# Nanobody design against a Siphonobacter thioredoxin domain-containing protein

Target sequence: MKAFEIVGPSQNLESVIRPVLLVFFGEAPAKALAGLVQKVKEEMERIRRGPVDVLGIESLYHPEVVRSFNVTIFPAFVLVEQGMERWRYEGMLNPEQLETALATPS

Starting nanobody, numbered sequentially along the chain: QVKLEESGGGLVQAGGSLRLSCAASGSTDRIGLMGWFRQAPGKEREFVADIILPLERTYYADSVKGRFTIYRDNYKNTVYLQMNSLKPEDTAVYYCNAQLGNVPGIYWGQGTQVTVSS

All structures and binding outcomes described here were computed by a prediction model, not measured.

Round 1. Binder Gly32 in CDR1, which grazed target Leu55, was mutated to Ala. Next to the parent sequence (the best design so far, here the starting one), the variant was predicted to bind worse and was dropped. It had no reliable pose, but the loop may have needed glycine's flexibility.

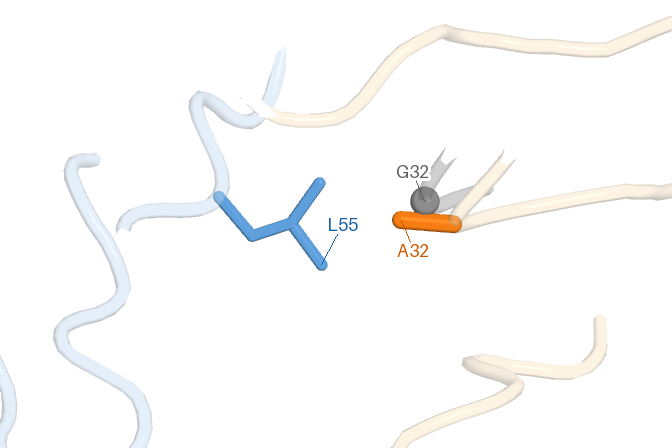
Gly32 to Ala near target Leu55, with the old side chain gray, the new one orange and target residues blue. Here and below, any dashes link polar atoms that lie close in one sampled model; the text goes by what most predictions agree on, which may be fewer bonds.

Round 2. Binder Leu33 in CDR1, which lay against target His62, was mutated to Asn. The resulting binder underperformed the parent sequence by a wide margin in the prediction and could not be placed with confidence. A polar amide was probably a poor substitute for leucine's close nonpolar fit against the histidine.

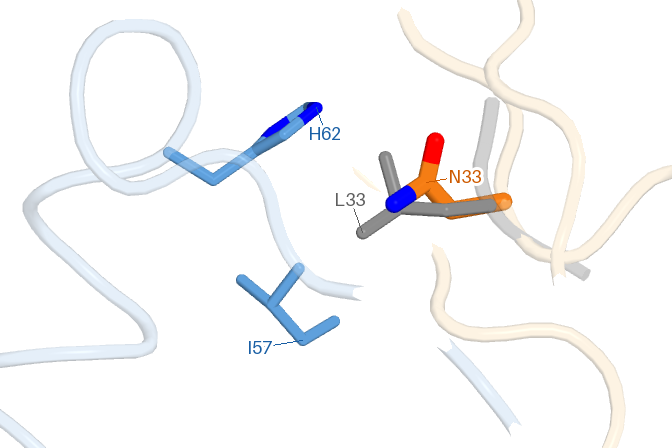
Leu33 to Asn, with target Ile57 and His62.

Round 3. The CDR2 mutations Asp50 to Leu and Arg57 to Pro were combined. Asp50 had packed against target His62 and hydrogen-bonded to it, while Arg57 had brushed target Ser68 and Phe69. Predicted binding deteriorated sharply, and the pose was uncertain. Losing the hydrogen bond or constraining the backbone with proline could each have been responsible.

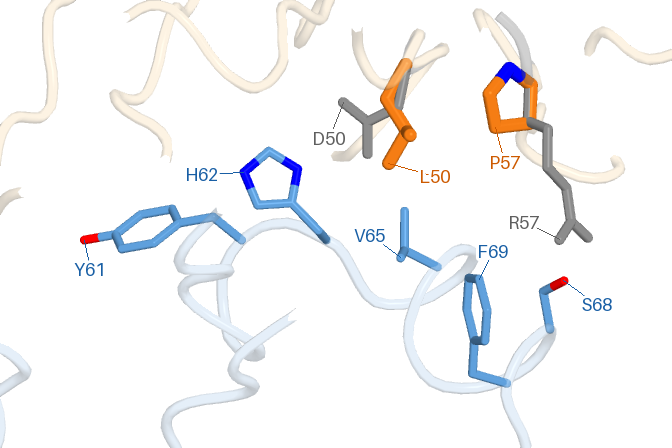
Asp50 to Leu and Arg57 to Pro, overlaid on the earlier pose, with target His62, Ser68 and Phe69.

Round 4. Binder Leu33 to Tyr, at the contact with target His62, was paired with Glu56 to Asp, at a CDR2 position without a lasting target contact. Against the parent sequence, this variant was predicted to bind far worse. No dependable pose emerged. Crowding by the tyrosine ring was plausible, though the pairing left that unproven.

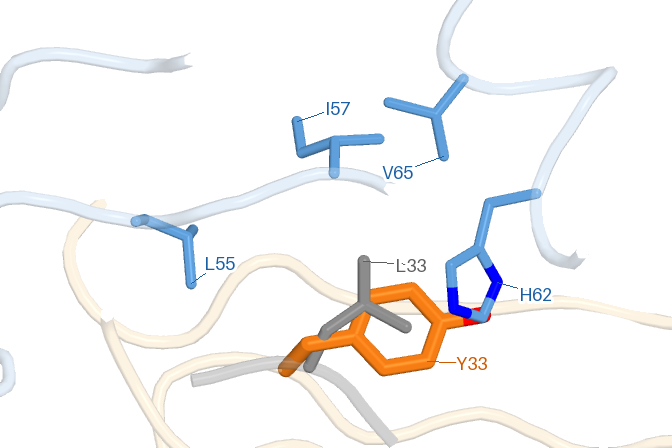
Leu33 to Tyr, with target Leu55, Ile57, His62 and Val65.

Round 5. Binder Leu100 in CDR3, in slight contact with target Leu55, was mutated to Phe. The Phe100 binder roughly matched the parent sequence in the prediction and was not kept. The ring also only grazed that leucine. In a shifted pose, CDR1 gained packing against target Asp53, Leu55 and Ile57, perhaps offsetting contacts lost at target Pro63 and Val65.

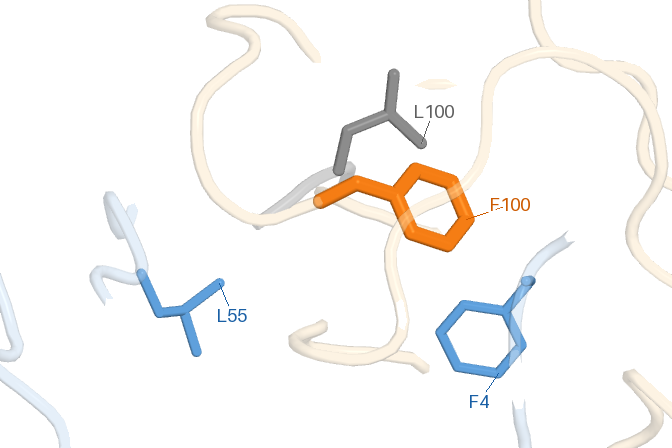
Leu100 to Phe, with target Phe4 and Leu55.

Round 6. Binder Gln99 in CDR3 was mutated to Thr. The glutamine had rested against target Glu58 and formed hydrogen bonds to its backbone and to target His62. Predicted binding improved, and the variant became the parent sequence. Thr99 gave up those bonds and only lightly touched target Leu55, Gly56 and His62. The contacts did not explain the gain, though a shorter side chain may have let the binder settle into its shifted pose.

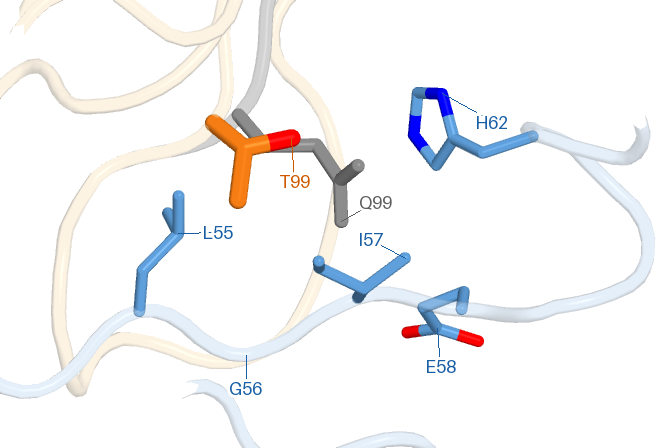
Gln99 to Thr, with target Leu55, Gly56, Glu58 and His62.

Round 7. Binder Pro54 to Val in CDR2 came with Gly101 to Trp in CDR3. Pro54 had leaned on target Val20, and Gly101 had skimmed target Val54, Leu55 and Gly56. Next to the parent sequence, the variant was predicted to bind better, and both mutations were carried forward.

The new valine made little contact, whereas Trp101 covered target Val20, Asp53, Val54 and Leu55. As the pose moved, binder Thr99 settled against target Leu55, and binder Asn102 hydrogen-bonded to target Asp53 and, backbone to backbone, to target Val54. This closer fit along the target's strand probably helped, but neither mutation could be credited alone.

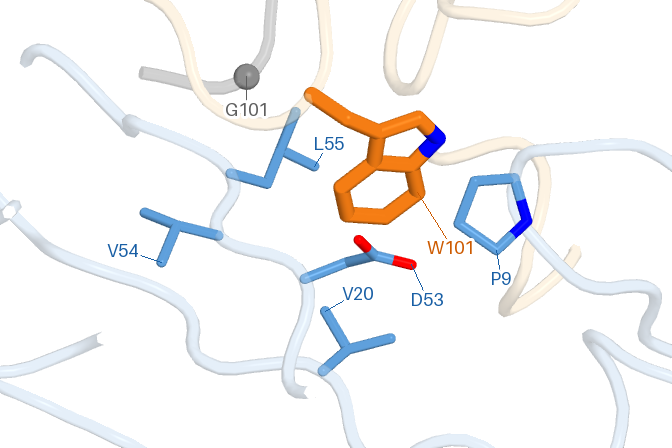
Gly101 to Trp, with target Val20, Asp53, Val54 and Leu55.

Round 8. Binder Leu33, now against target Leu55 and His62, was mutated to Ile, and Tyr59 in CDR2, which spanned target Glu64, Val65 and Ser68, to Asn. This binder fell far short of the parent sequence in the prediction. Ile33 kept leucine's partners, but Asn59 lost Ser68, and binder Asp50 no longer packed against His62. Poorer coverage of the target's helix was a likely cause, although isoleucine's branching may also have mattered.

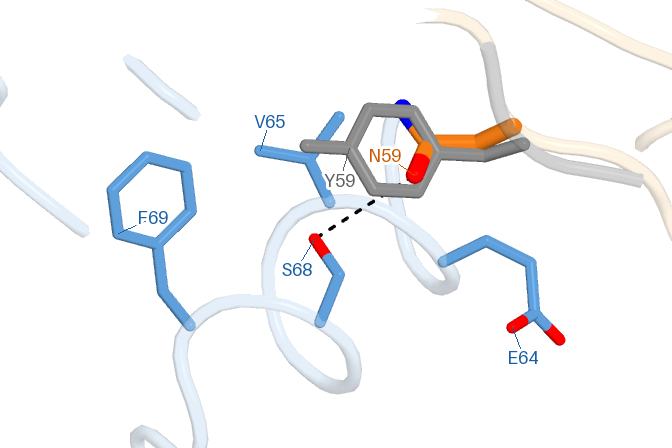
Tyr59 to Asn, with target Glu64, Val65, Ser68 and Phe69.

Round 9. Binder Tyr59 to Ala removed the ring from target Glu64, Val65 and Ser68. Modelled binding deteriorated steeply. Ala59 reached only Glu64, while binder Asp50 and Ile52 lost their packing against target His62 and Val65, respectively. New hydrogen bonds from binder Arg57 to Ser68 did not compensate, suggesting that the ring both covered the helix and kept its neighbors seated.

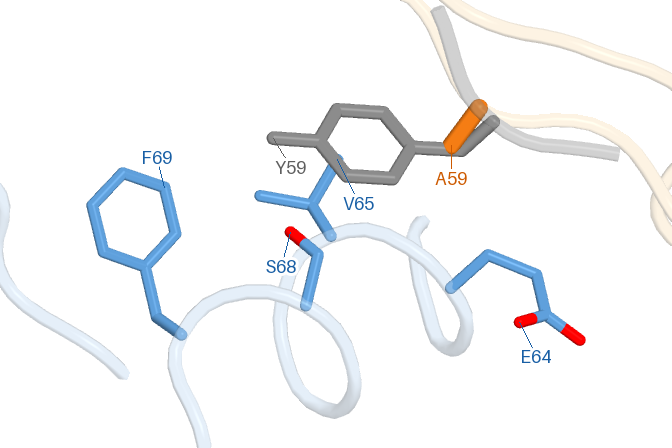
Tyr59 to Ala, with target Glu64, Val65, Ser68 and Phe69.

Round 10. Binder Leu33 to Tyr was combined with Ile52 to Trp in CDR2. The leucine had contacted target Leu55 and His62, and the isoleucine target Val65. Compared with the parent sequence, the variant was expected to bind far worse. It had no trustworthy pose, possibly because the large rings overfilled space suited to aliphatic side chains.

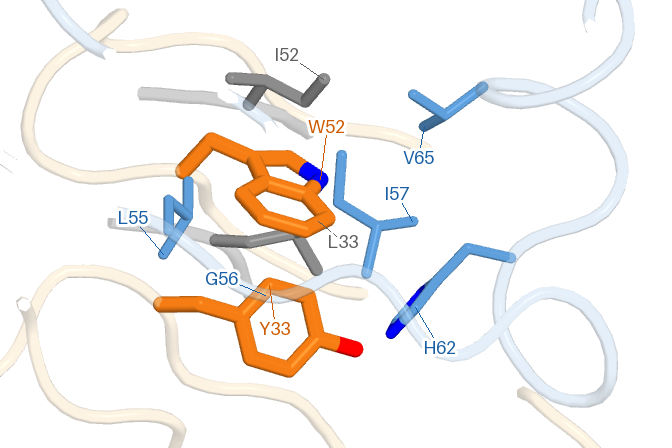
Ile52 to Trp and Leu33 to Tyr, with target Leu55, His62 and Val65.

Round 11. Binder Leu33, against target Leu55 and His62, was mutated to Trp on its own. The Trp33 binder greatly underperformed the parent sequence in the model. The indole touched the same residues, but the pose shifted and binder Asp50 lost its packing against His62. Taken with the earlier substitutions, this suggested that the site needed leucine's size and shape as well as its hydrophobicity.

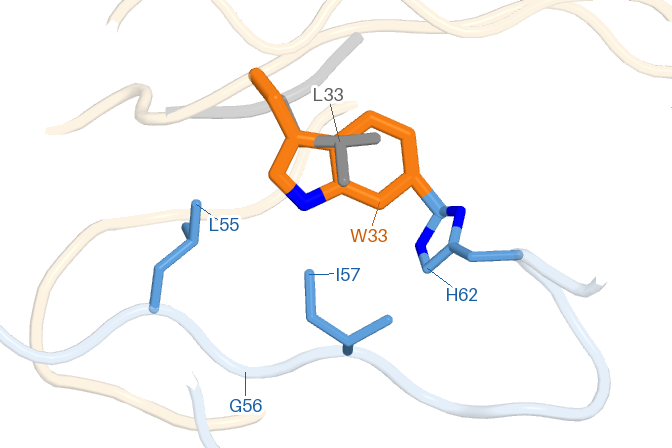
Leu33 to Trp, with target Leu55, Ile57 and His62.

Round 12. Binder Ile31 to Glu, at a CDR1 position with no stable target contact, accompanied Tyr59 to Asn, at the contact with target Glu64, Val65 and Ser68. Predicted binding deteriorated. Glu31 stayed unengaged and Asn59 retained only Glu64. The shifted pose also brought binder Asp50 close to that glutamate, so charge repulsion may have added to the loss of the ring.

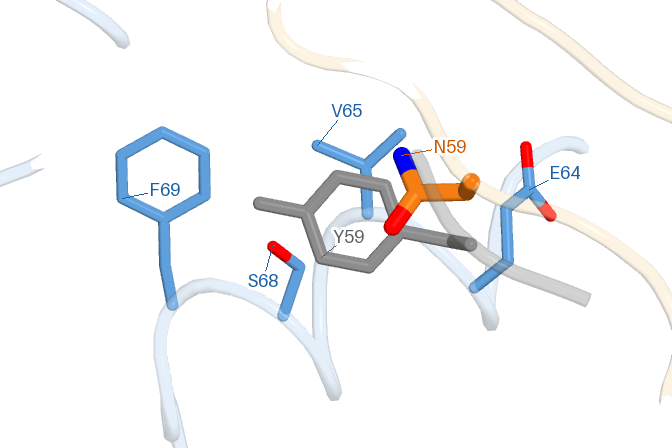
Tyr59 to Asn, with target Glu64, Val65, Ser68 and Phe69.

Round 13. Binder Ile31 to Ser and Glu56 to Asp changed residues that had no persistent target contact. The variant and the parent sequence were predicted to bind about equally well, and the parent stayed. Neither new residue engaged the target, which likely explained the tolerance. It also pointed to Tyr33 as the main liability in round 4.

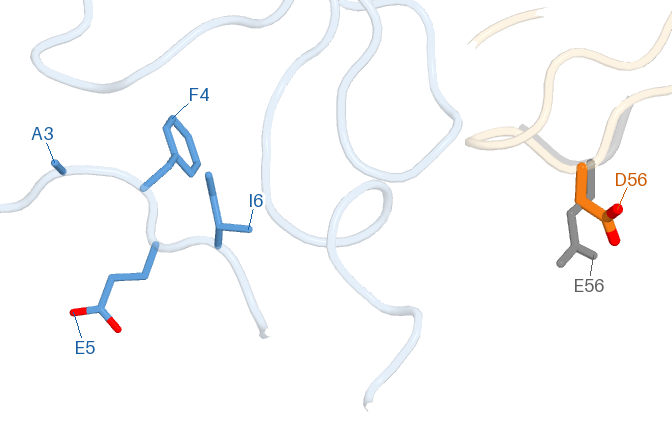
Glu56 to Asp, with target Ala3, Phe4, Glu5 and Ile6.

Round 14. Binder Arg57, then hydrogen-bonded to the backbone of target Gly83, was mutated to Asp. The Asp57 binder approximately matched the parent sequence in the prediction and was not adopted. The aspartate made no steady contact, while binder Asp62 gained a salt bridge to target Arg67. Either the lost bond mattered little or the new pairing offset it.

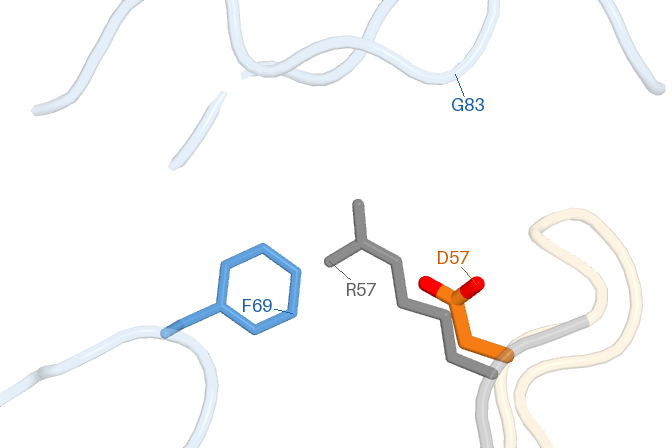
Arg57 to Asp, with target Phe69 and Gly83.

Round 15. Binder Trp101, lying across target Val20, Asp53, Val54 and Leu55, was mutated to Lys. Computed binding improved, making this the new parent sequence. Lys101 lay against Asp53 and formed a salt bridge with it, while binder Val54 gained packing against target Val20. Complementing the aspartate's charge was apparently worth more than broad aromatic coverage.

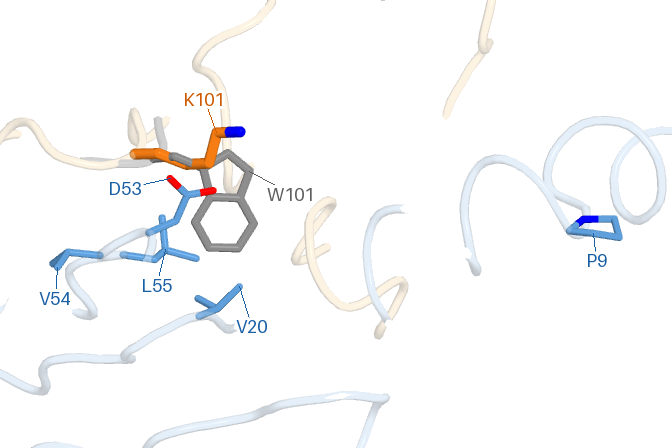
Trp101 to Lys, with target Val20, Asp53, Val54 and Leu55.

Round 16. Binder Tyr59, still over target Glu64, Val65 and Ser68, was mutated to Thr. Next to the parent sequence, the variant was predicted to bind far worse. Thr59 touched only Glu64, and binder Asp50 again lost its packing against target His62. Like alanine and asparagine, threonine seemed too small to span the helix.

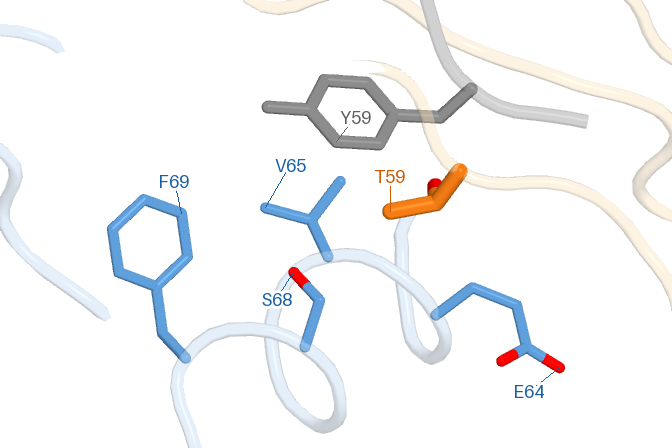
Tyr59 to Thr, with target Glu64, Val65, Ser68 and Phe69.

Round 17. Binder Ile106 in CDR3, which rested on target Glu58 and Tyr61, was mutated to His. The His106 binder was about level with the parent sequence in the model and was not retained. Histidine kept Tyr61 but lost Glu58, suggesting that the latter contact was dispensable.

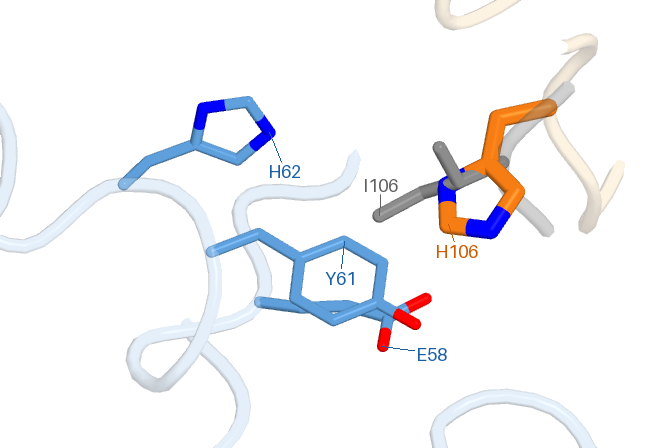
Ile106 to His, with target Glu58, Tyr61 and His62.

Round 18. Binder Tyr59 to Phe removed the hydroxyl from the ring covering target Glu64, Val65 and Ser68. Predicted binding held about steady, and the parent sequence kept its tyrosine. Phe59 preserved the same helix contacts, implying that the ring mattered much more than the hydroxyl.

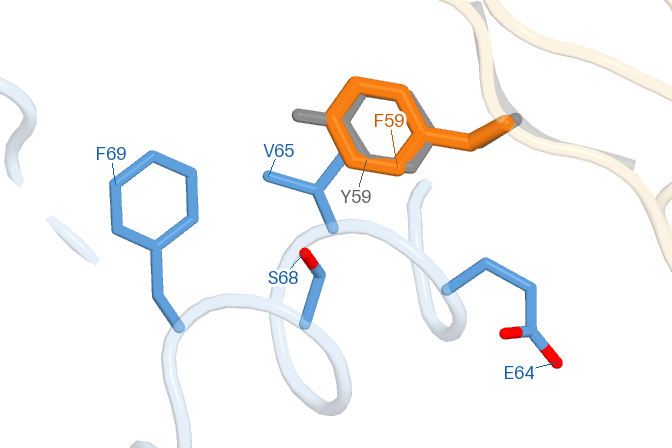
Tyr59 to Phe, with target Glu64, Val65, Ser68 and Phe69.

Round 19. Binder Thr99 to Tyr and Asn102 to Trp were combined in CDR3. Thr99 had sat against target Leu55, while Asn102 had touched target Lys41 and hydrogen-bonded to target Asp53 and the backbone of target Val54. Relative to the parent sequence, the variant was predicted to bind far worse.

Tyr99 reached from target Gly56 to Glu58 and on to His62, restoring hydrogen bonds like those of the original glutamine. Trp102 kept the backbone pairing but lost asparagine's other hydrogen bonds. Excess bulk or those lost bonds could have explained the drop, and the mutations were not tested separately.

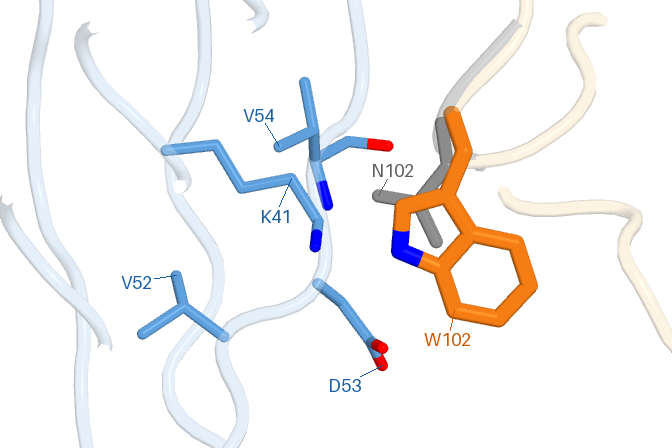
Asn102 to Trp, with target Lys41, Val52, Asp53 and Val54.

The best design came from round 15 and differed from the start by Pro54 to Val, Gln99 to Thr and Gly101 to Lys. It was predicted to bind far better than the starting nanobody, with a confidently modelled interface.

Final sequence: QVKLEESGGGLVQAGGSLRLSCAASGSTDRIGLMGWFRQAPGKEREFVADIILVLERTYYADSVKGRFTIYRDNYKNTVYLQMNSLKPEDTAVYYCNATLKNVPGIYWGQGTQVTVSS

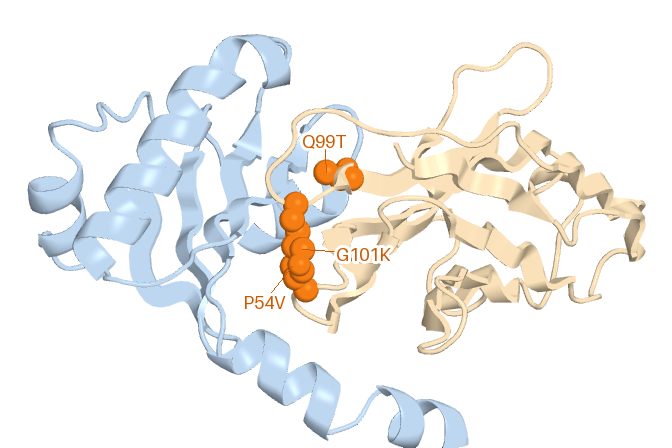
The final complex, with the target pale blue, the binder pale orange and side chains that differ from the start as orange spheres.

Overall, the predictions favored a binder that joined the target's strand around Asp53 and Leu55 to its His62 loop and the following helix. At the strand, they favored a compact Thr at binder position 99 and a positive Lys at 101 facing target Asp53, with binder Asn102 supplying hydrogen bonds. Around target His62, they favored binder Leu33 and the hydrogen-bonding Asp50, with Ile52 against target Val65. The helix called for an aromatic ring, Tyr or Phe, at binder position 59. Binder framework residues Phe37 and Trp108 against target Tyr61, and Phe47 against target Pro63 and Glu64, completed the surface but were never varied.

The predictions disfavored polar or bulky replacements for binder Leu33, small residues at 59, alanine at 32, and large aromatics together at 99 and 102. Binder positions 31, 56, 57, 100 and 106 each tolerated a substitution without a predicted gain.